Designing a minibinder against a Roadblock/LC7 protein

The target is a Roadblock/LC7 domain-containing protein from the archaeon Nitrosopumilus sp. Its binding site runs from a strand with basic side chains, through a polar loop, to a helix that mixes hydrophobic and charged residues.

The target sequence, which may be one domain of the protein: MSEEEHYKLSENIMNLDSGIRFVTIIGNQGQMLYRGKRENIENYLDLYDQKLSAEHVLKSWKIRKEFEDAIGKTKFVMAQYEKIRRYTIPIDENRLLYITTEPNLSNNSFIQNIRDLIETFKKTP

The starting binder, 64 residues long: MGRLDWSDFNDMEKALSRLMAAGGDPEILRRMRAILDRMKAAGPDDADPSDFNEFEDLLRQAMQ

Computed backbone of the complex, before any changes:
Amino acid sequence: MSEEEHYKLSENIMNLDSGIRFVTIIGNQGQMLYRGKRENIENYLDLYDQKLSAEHVLKSWKIRKEFEDAIGKTKFVMAQYEKIRRYTIPIDENRLLYITTEPNLSNNSFIQNIRDLIETFKKTP
Amino acid sequence: MGRLDWSDFNDMEKALSRLMAAGGDPEILRRMRAILDRMKAAGPDDADPSDFNEFEDLLRQAMQ
């Protein structure tokens, strides 16, 4: 899958709400396949902490998969912090969306809109 | 990689400073410094994206 295709998905996600700060696509080995940032937004974490945080998200995701036979596949994870909110959403078996937003983002259809974008993305190889 | 800006270079500089304070492998740190200095000299519009990837790989090695 090309850098242009990841850019398009990320840009479409960014356009869903002005409160979206970062959109990152992470591979199943921890690779940063794409990193998009809203212009003029400062990251609270430096690159060291960004990598550590991504590793923890991936590790947590692998642990959650151990329960799939009992409770089904993880559809998304949301972590609410005082300064940011984060969502982890699967694209496919090999890629995760890792989205950081303002902590008070109010969008009732946010997750569904992202899923719709992901399905559109997957149908255009 | 998406488009880089000066805040990305600042994030890289902070990461390198943390590694230097912790006393990491001097060869890895020297290579990371050289890459970051080269990228900053070029500026975000002209920096080579492969330099970011190399810096990130070295950071991963240093964190182990």

The binder's opening loop lies along target Arg35 and Lys37, while its first and third helices meet the stretch from target Asp46 to Leu52. All structures and binding effects described here are computed, and none is measured. Each round mutates the reference, meaning the best design so far, beginning with the starting binder.

Round 1 tries Asp11Lys in the binder's first helix, and predicted affinity decreases sharply. Asp11 rests against target Asp46 and hydrogen bonds to target Gln50, while its backbone pairs with that of target Leu47. The lysine variant cannot be placed reliably, so its contacts are unknown. A long, positive side chain may fit poorly where the backbones come so close.

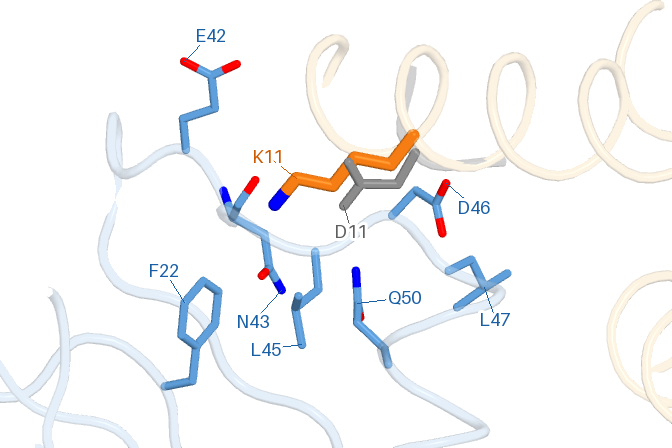
Asp11Lys laid onto the reference pose near target Asp46, Leu47 and Gln50, with the old side chain gray, the new one orange and target residues blue. Each close-up shows one of several predicted models, with close polar atoms joined by dashes; a bond that most other predictions lack is treated as absent in the text.

Round 2 makes Arg18Lys, further along that helix. The design ranks higher and becomes the reference. Like arginine, lysine forms salt bridges with target Asp46 and Asp49 and leans on target Tyr48. Binder Ser7 also picks up a contact with target Glu42, but the interfaces are too similar to explain the gain clearly.

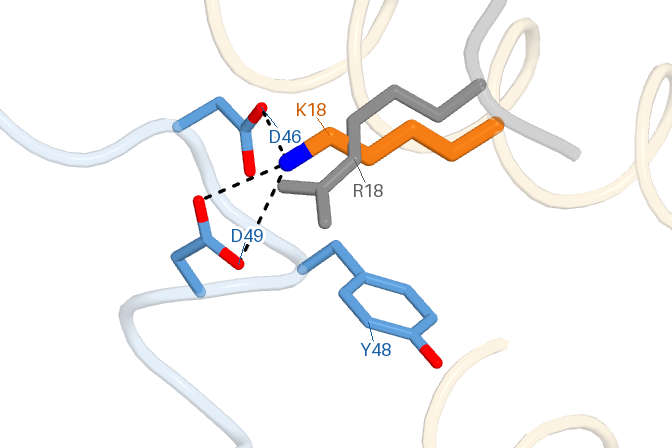
Arg18Lys beside target Asp46, Tyr48 and Asp49.

In round 3, Glu56Asn in the third helix is predicted to destabilize the complex. Glu56 touches target Met32 and forms a salt bridge with target Lys51. Asparagine still reaches Lys51, but with a neutral hydrogen bond, and binder Phe52 loses contact with target Leu47. Giving up the charge pair is a likely cost, and the glutamate stays.

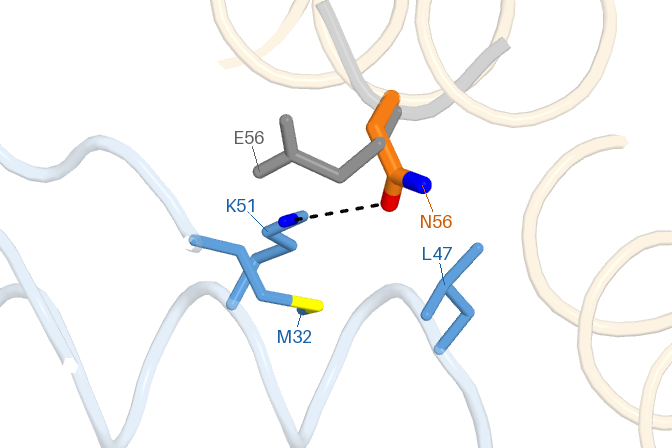
Glu56Asn with target Met32, Leu47 and Lys51.

Round 4 combines Ser7Asn/Ala15Gly in the first helix. Predicted affinity is about the same, so the reference stands. Ser7's hydrogen bond to target Lys37 and Ala15's packing against target Leu47 and Tyr48 give way to glancing contacts, and binder Phe52 leaves Leu47. Meanwhile, binder Arg60 settles against target Gly30 and Gln31, which may offset those losses.

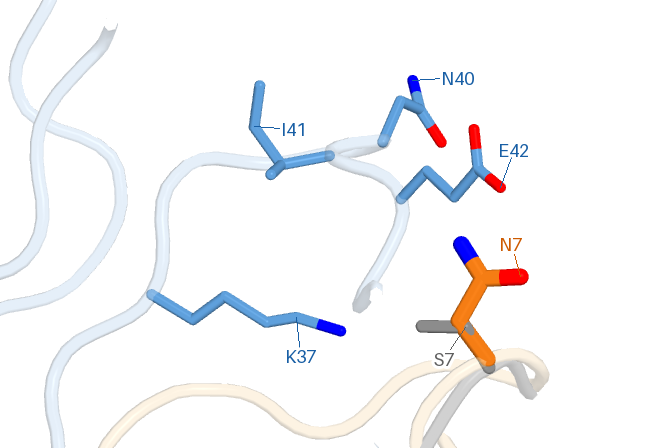
Ser7Asn near target Lys37, Asn40, Ile41 and Glu42.

With Leu59Thr/Met63Gln in round 5, the design ranks far lower. Together, these third-helix residues normally cover target Leu47, Tyr48, Lys51 and Leu52. The variant has no dependable docked structure. Polar replacements probably serve this largely hydrophobic surface badly, though the effects of the two mutations cannot be separated.

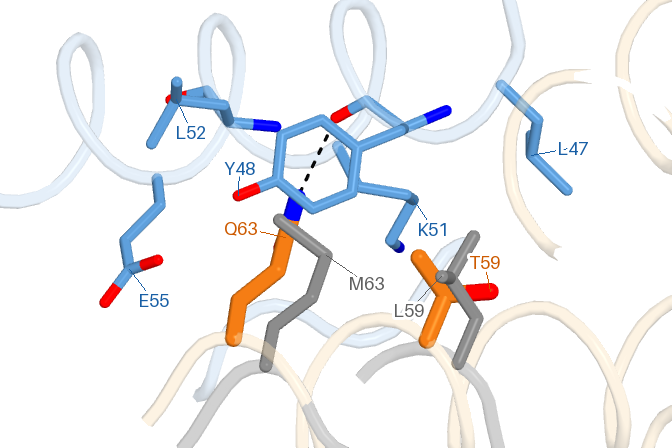
Leu59Thr/Met63Gln with target Leu47, Tyr48, Lys51 and Leu52.

Round 6 tests Glu56Gln/Arg60Trp, also in the third helix, and the modelled interface deteriorates. Tryptophan removes a positive charge close to target Lys51 and lies against both that lysine and target Glu55. Glutamine, however, loses the salt bridge to Lys51 and only grazes target Met32 and Leu47. As in round 3, the missing acid may be responsible, although tryptophan could contribute.

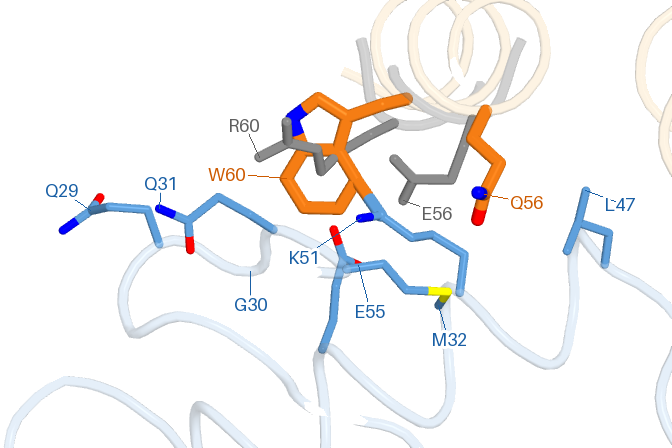
Glu56Gln/Arg60Trp among target Met32, Leu47, Lys51 and Glu55.

Round 7 brings Ser7Asp/Glu56Asp, which is predicted to stabilize the complex, and both mutations enter the reference. Asp56 keeps the contact with target Met32 and the salt bridge to target Lys51, suggesting that charge matters more than length here. Asp7 loses serine's hydrogen bond to target Lys37 and only skims the target.

Nearby, binder Arg3 gains a salt bridge to target Glu39, and binder Asp8 and Asp11 hydrogen bond to target Asn43, though Asp11 lets go of target Gln50. The charge of binder Arg60 also no longer sits close to Lys51. The benefit may come from these scattered adjustments, and neither mutation can take sole credit.

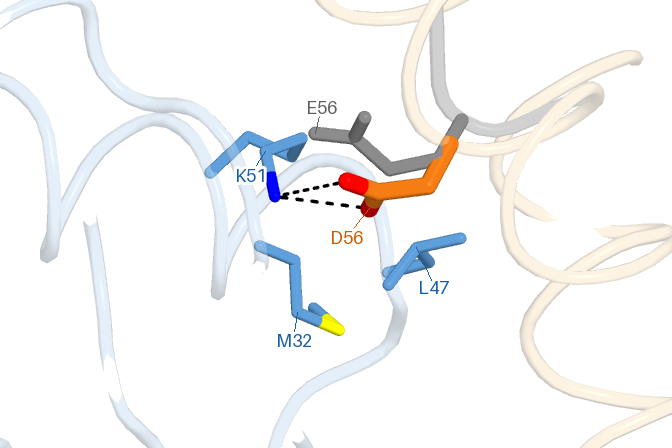
Glu56Asp beside target Met32, Leu47 and Lys51.

The round 8 variant, Lys14Arg/Phe55Leu, is expected to be a much weaker binder. In the first helix, arginine meets target Asp46 much as lysine does. In the third, leucine fails to maintain phenylalanine's contact with target Leu47, although binder Asp11 and Met12 now touch that residue. Losing the large aromatic ring seems the likelier cause, but neither mutation is tested alone.

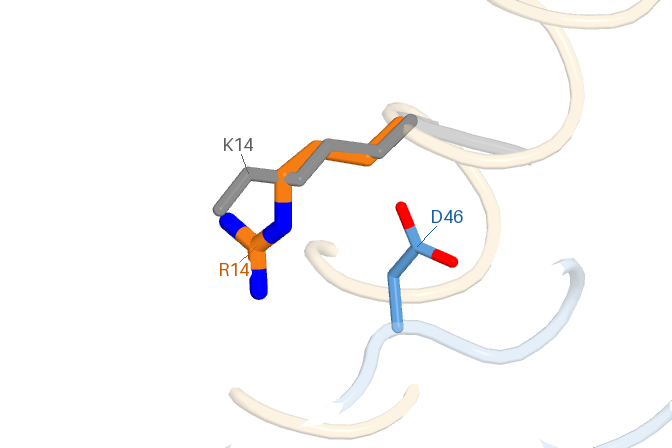
Lys14Arg next to target Asp46.

Round 9 puts Asp11Ala/Ala22Arg into the first helix. Predicted affinity increases, and the pair is carried forward. Alanine gives up aspartate's hydrogen bond to target Asn43 but stays against Asn43 and Asp46, and the backbone bond to target Leu47, absent in the previous reference, returns. Arg22 reaches far enough to hydrogen bond with target Tyr48, where Ala22 makes no lasting contact. Binder Asp7 also gains a salt bridge to target Lys37 and a bond to the Asn43 backbone. Either mutation, or both, could account for the improvement.

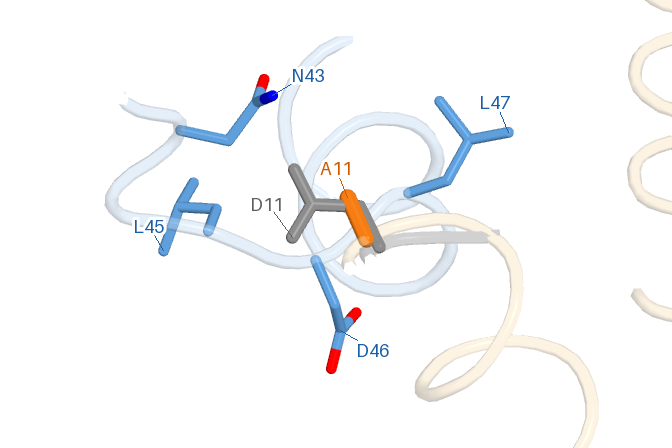
Asp11Ala with target Asn43, Leu45, Asp46 and Leu47.

In round 10, Met1His/Met63Arg ranks far lower. Binder Met1 normally lies across target Met32, Tyr34 and Arg35, and binder Met63 across target Tyr48, Lys51 and Leu52. No trustworthy pose emerges for the variant. Both mutations remove a flexible hydrophobic side chain, and arginine could also be repelled by Lys51.

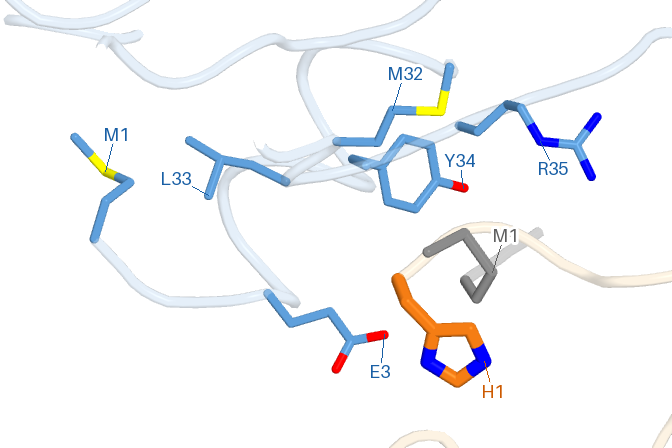
Met1His near target Glu3, Met32, Tyr34 and Arg35.

Round 11 tries Asp5Tyr/Lys18Asn, and the modelled interface deteriorates badly. In the opening loop, tyrosine spreads over target Lys37, Arg38 and Glu39 but cannot replace aspartate's salt bridge to Lys37. The short, neutral Asn18 loses the bridges to target Asp46 and Asp49, and binder Phe52 parts from target Arg35 and Leu47. Removing charge pairs in separate parts of the site plausibly explains the large drop.

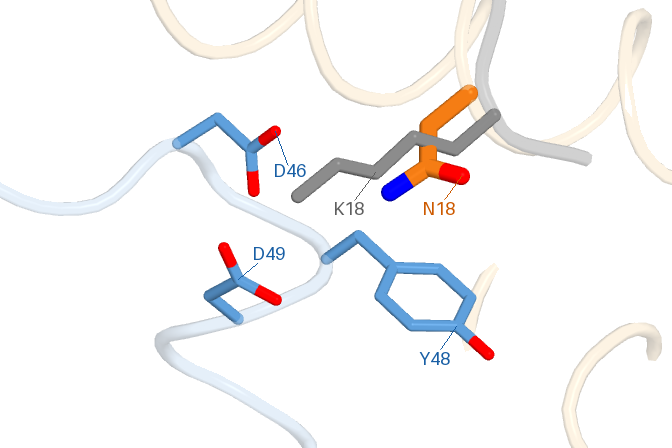
Lys18Asn with target Asp46, Tyr48 and Asp49.

Round 12 makes the single mutation Asp7Asn, and predicted affinity decreases. In the reference, Asp7 pairs with target Lys37, touches target Glu42 and hydrogen bonds to target Asn43. Asparagine trades these for a bond to the backbone of target Ile41. Since the side chains are nearly the same size, the carboxylate appears useful in this setting.

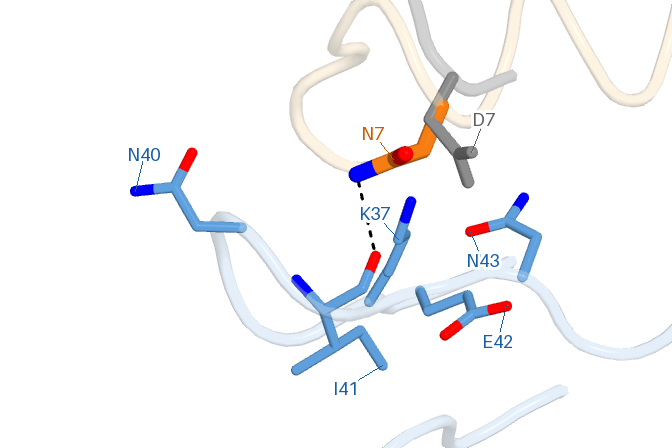
Asp7Asn among target Lys37, Ile41, Glu42 and Asn43.

Leu4Ile, in round 13, is expected to give a weaker binder. Leu4 sits in the opening loop and only brushes target Arg35, while isoleucine has no persistent contact with the target. So small a difference hardly explains the result, though branching closer to the backbone might alter the loop's shape.

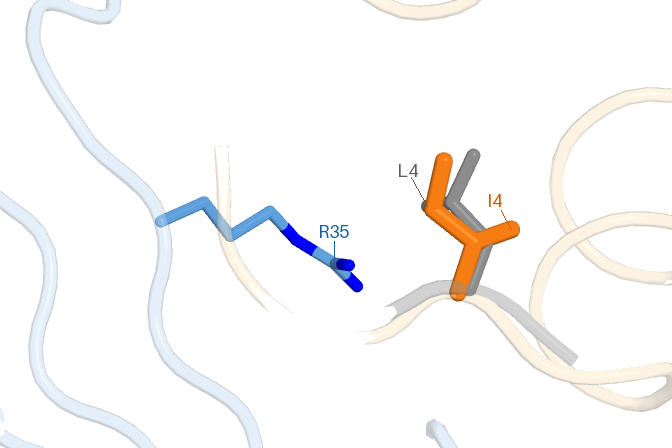
Leu4Ile near target Arg35.

Round 14 places Met1Tyr at the tip of the same loop, and the design ranks lower. Methionine's packing against target Met32, Tyr34 and Arg35 is replaced by faint contact with target Leu33, Tyr34 and Arg35. A rigid ring may follow this surface less easily than a flexible chain.

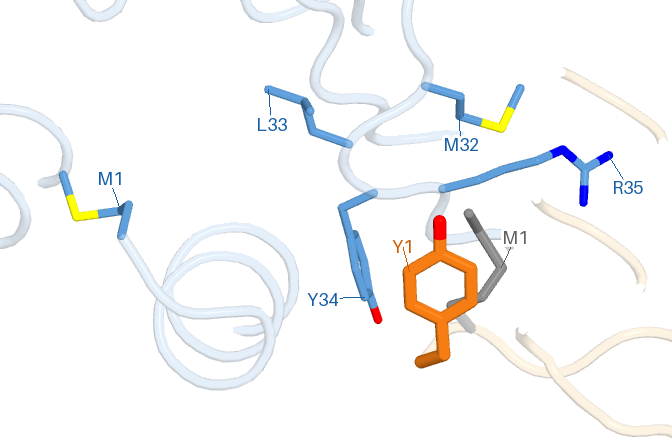
Met1Tyr beside target Met32, Leu33, Tyr34 and Arg35.

In round 15, Leu4Phe/Leu59Ala is predicted to destabilize the complex severely. Leu4 is peripheral, whereas Leu59 nestles among target Leu47, Tyr48 and Lys51. The variant's placement is too uncertain to assign contacts. Alanine would probably leave that patch poorly covered, consistent with round 5, although phenylalanine in the loop may also hurt.

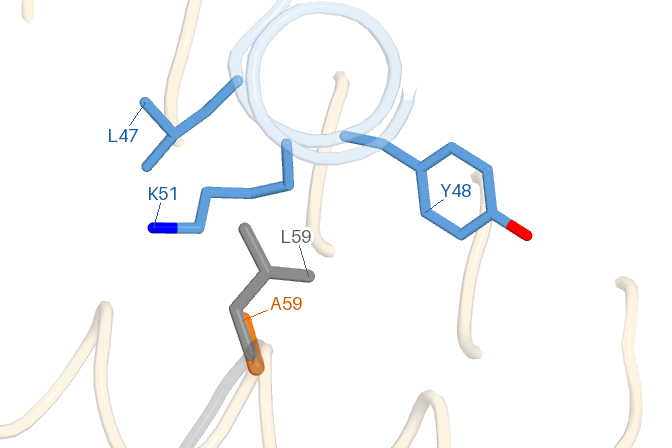
Leu59Ala laid onto the reference pose, with target Leu47, Tyr48 and Lys51.

Round 16 tests Asp8Ser in the first helix, and predicted affinity decreases steeply. Asp8 forms salt bridges with target Arg35 and Lys37 and a hydrogen bond with target Asn43. Serine, shorter and uncharged, scarcely reaches any of them, and neighbouring binder Asp7 loses its contact with target Glu42. Because this mutation comes alone, it is good evidence that the model favors an acid beside these basic residues.

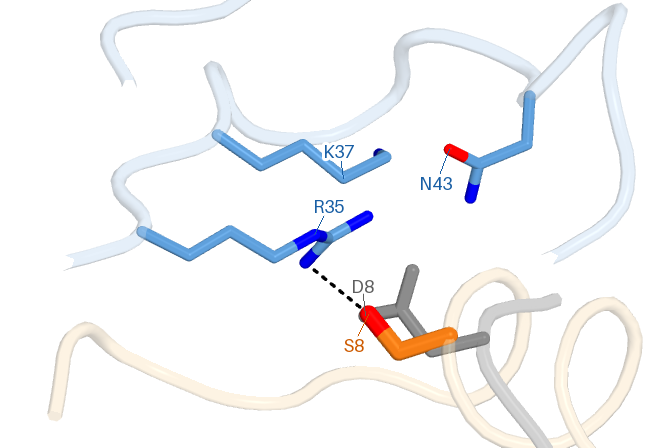
Asp8Ser with target Arg35, Lys37 and Asn43.

Round 17 makes Ala11Asn. The modelled interface improves, and the variant becomes the reference. Asparagine keeps alanine's contact with target Asp46 and its backbone bond to target Leu47, but no longer rests on target Asn43. Binder Arg3 gains a backbone hydrogen bond to target Arg35, while binder Asp7 and Asp8 lose hydrogen bonds to Asn43 and Asp7 comes near the like charge of target Glu42. These mixed changes offer no clear reason for the gain.

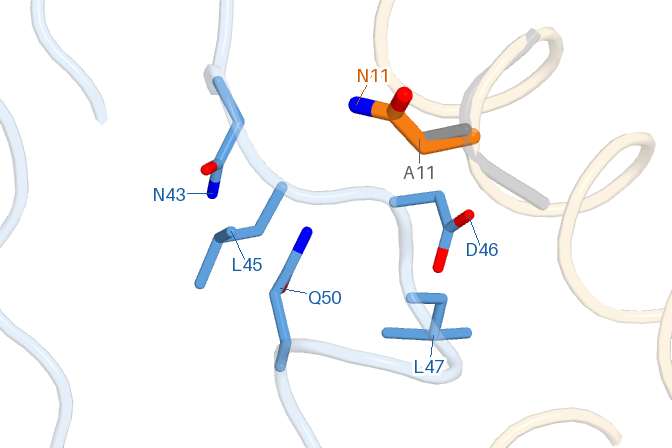
Ala11Asn near target Asn43, Asp46, Leu47 and Gln50.

The best design is the one from round 17. It carries Ser7Asp/Asp11Asn/Arg18Lys/Ala22Arg/Glu56Asp relative to the start, has a confidently modelled interface, and is expected to be a much stronger binder than the starting design.

Its sequence: MGRLDWDDFNNMEKALSKLMARGGDPEILRRMRAILDRMKAAGPDDADPSDFNEFDDLLRQAMQ

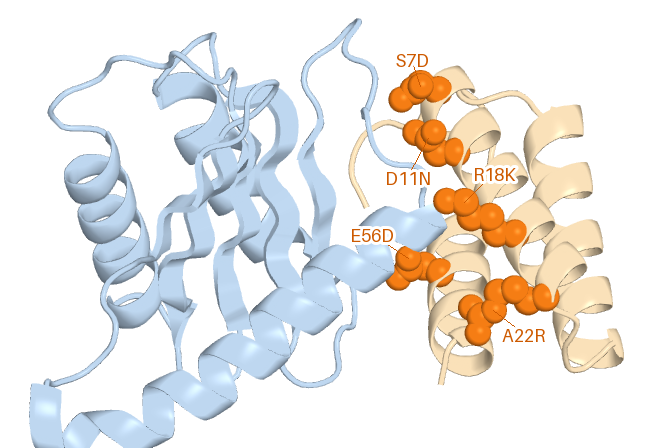
The whole final complex, with the target pale blue, the binder pale orange and side chains that differ from the start as orange spheres.

For this target, the predictions favor a hydrophobic centre flanked by complementary charges. Target Leu47, Tyr48, Lys51 and Leu52 are covered by binder Ala15, Leu19, Phe52, Phe55, Leu59 and Met63. Large nonpolar side chains look preferable at binder positions 55, 59 and 63: every variant that shrinks one or makes it polar ranks far lower, though each carries two mutations.

Around that centre, the predictions favor acids at binder positions 5, 7 and 8, facing the basic patch of target Arg35 and Lys37, with the most direct evidence for Asp7 and Asp8. They also favor an acid at binder position 56 for target Lys51, and lysine at position 18 for target Asp46 and Asp49. Binder Arg22 may add a useful hold on target Tyr48.

At binder position 11, where the backbones meet, asparagine is preferred, alanine appears tolerated and lysine is best avoided. The opening loop ranks higher with Met1 than tyrosine and with Leu4 than isoleucine. Above all, the predictions argue against thinning the hydrophobic cover or neutralizing the salt bridges around it.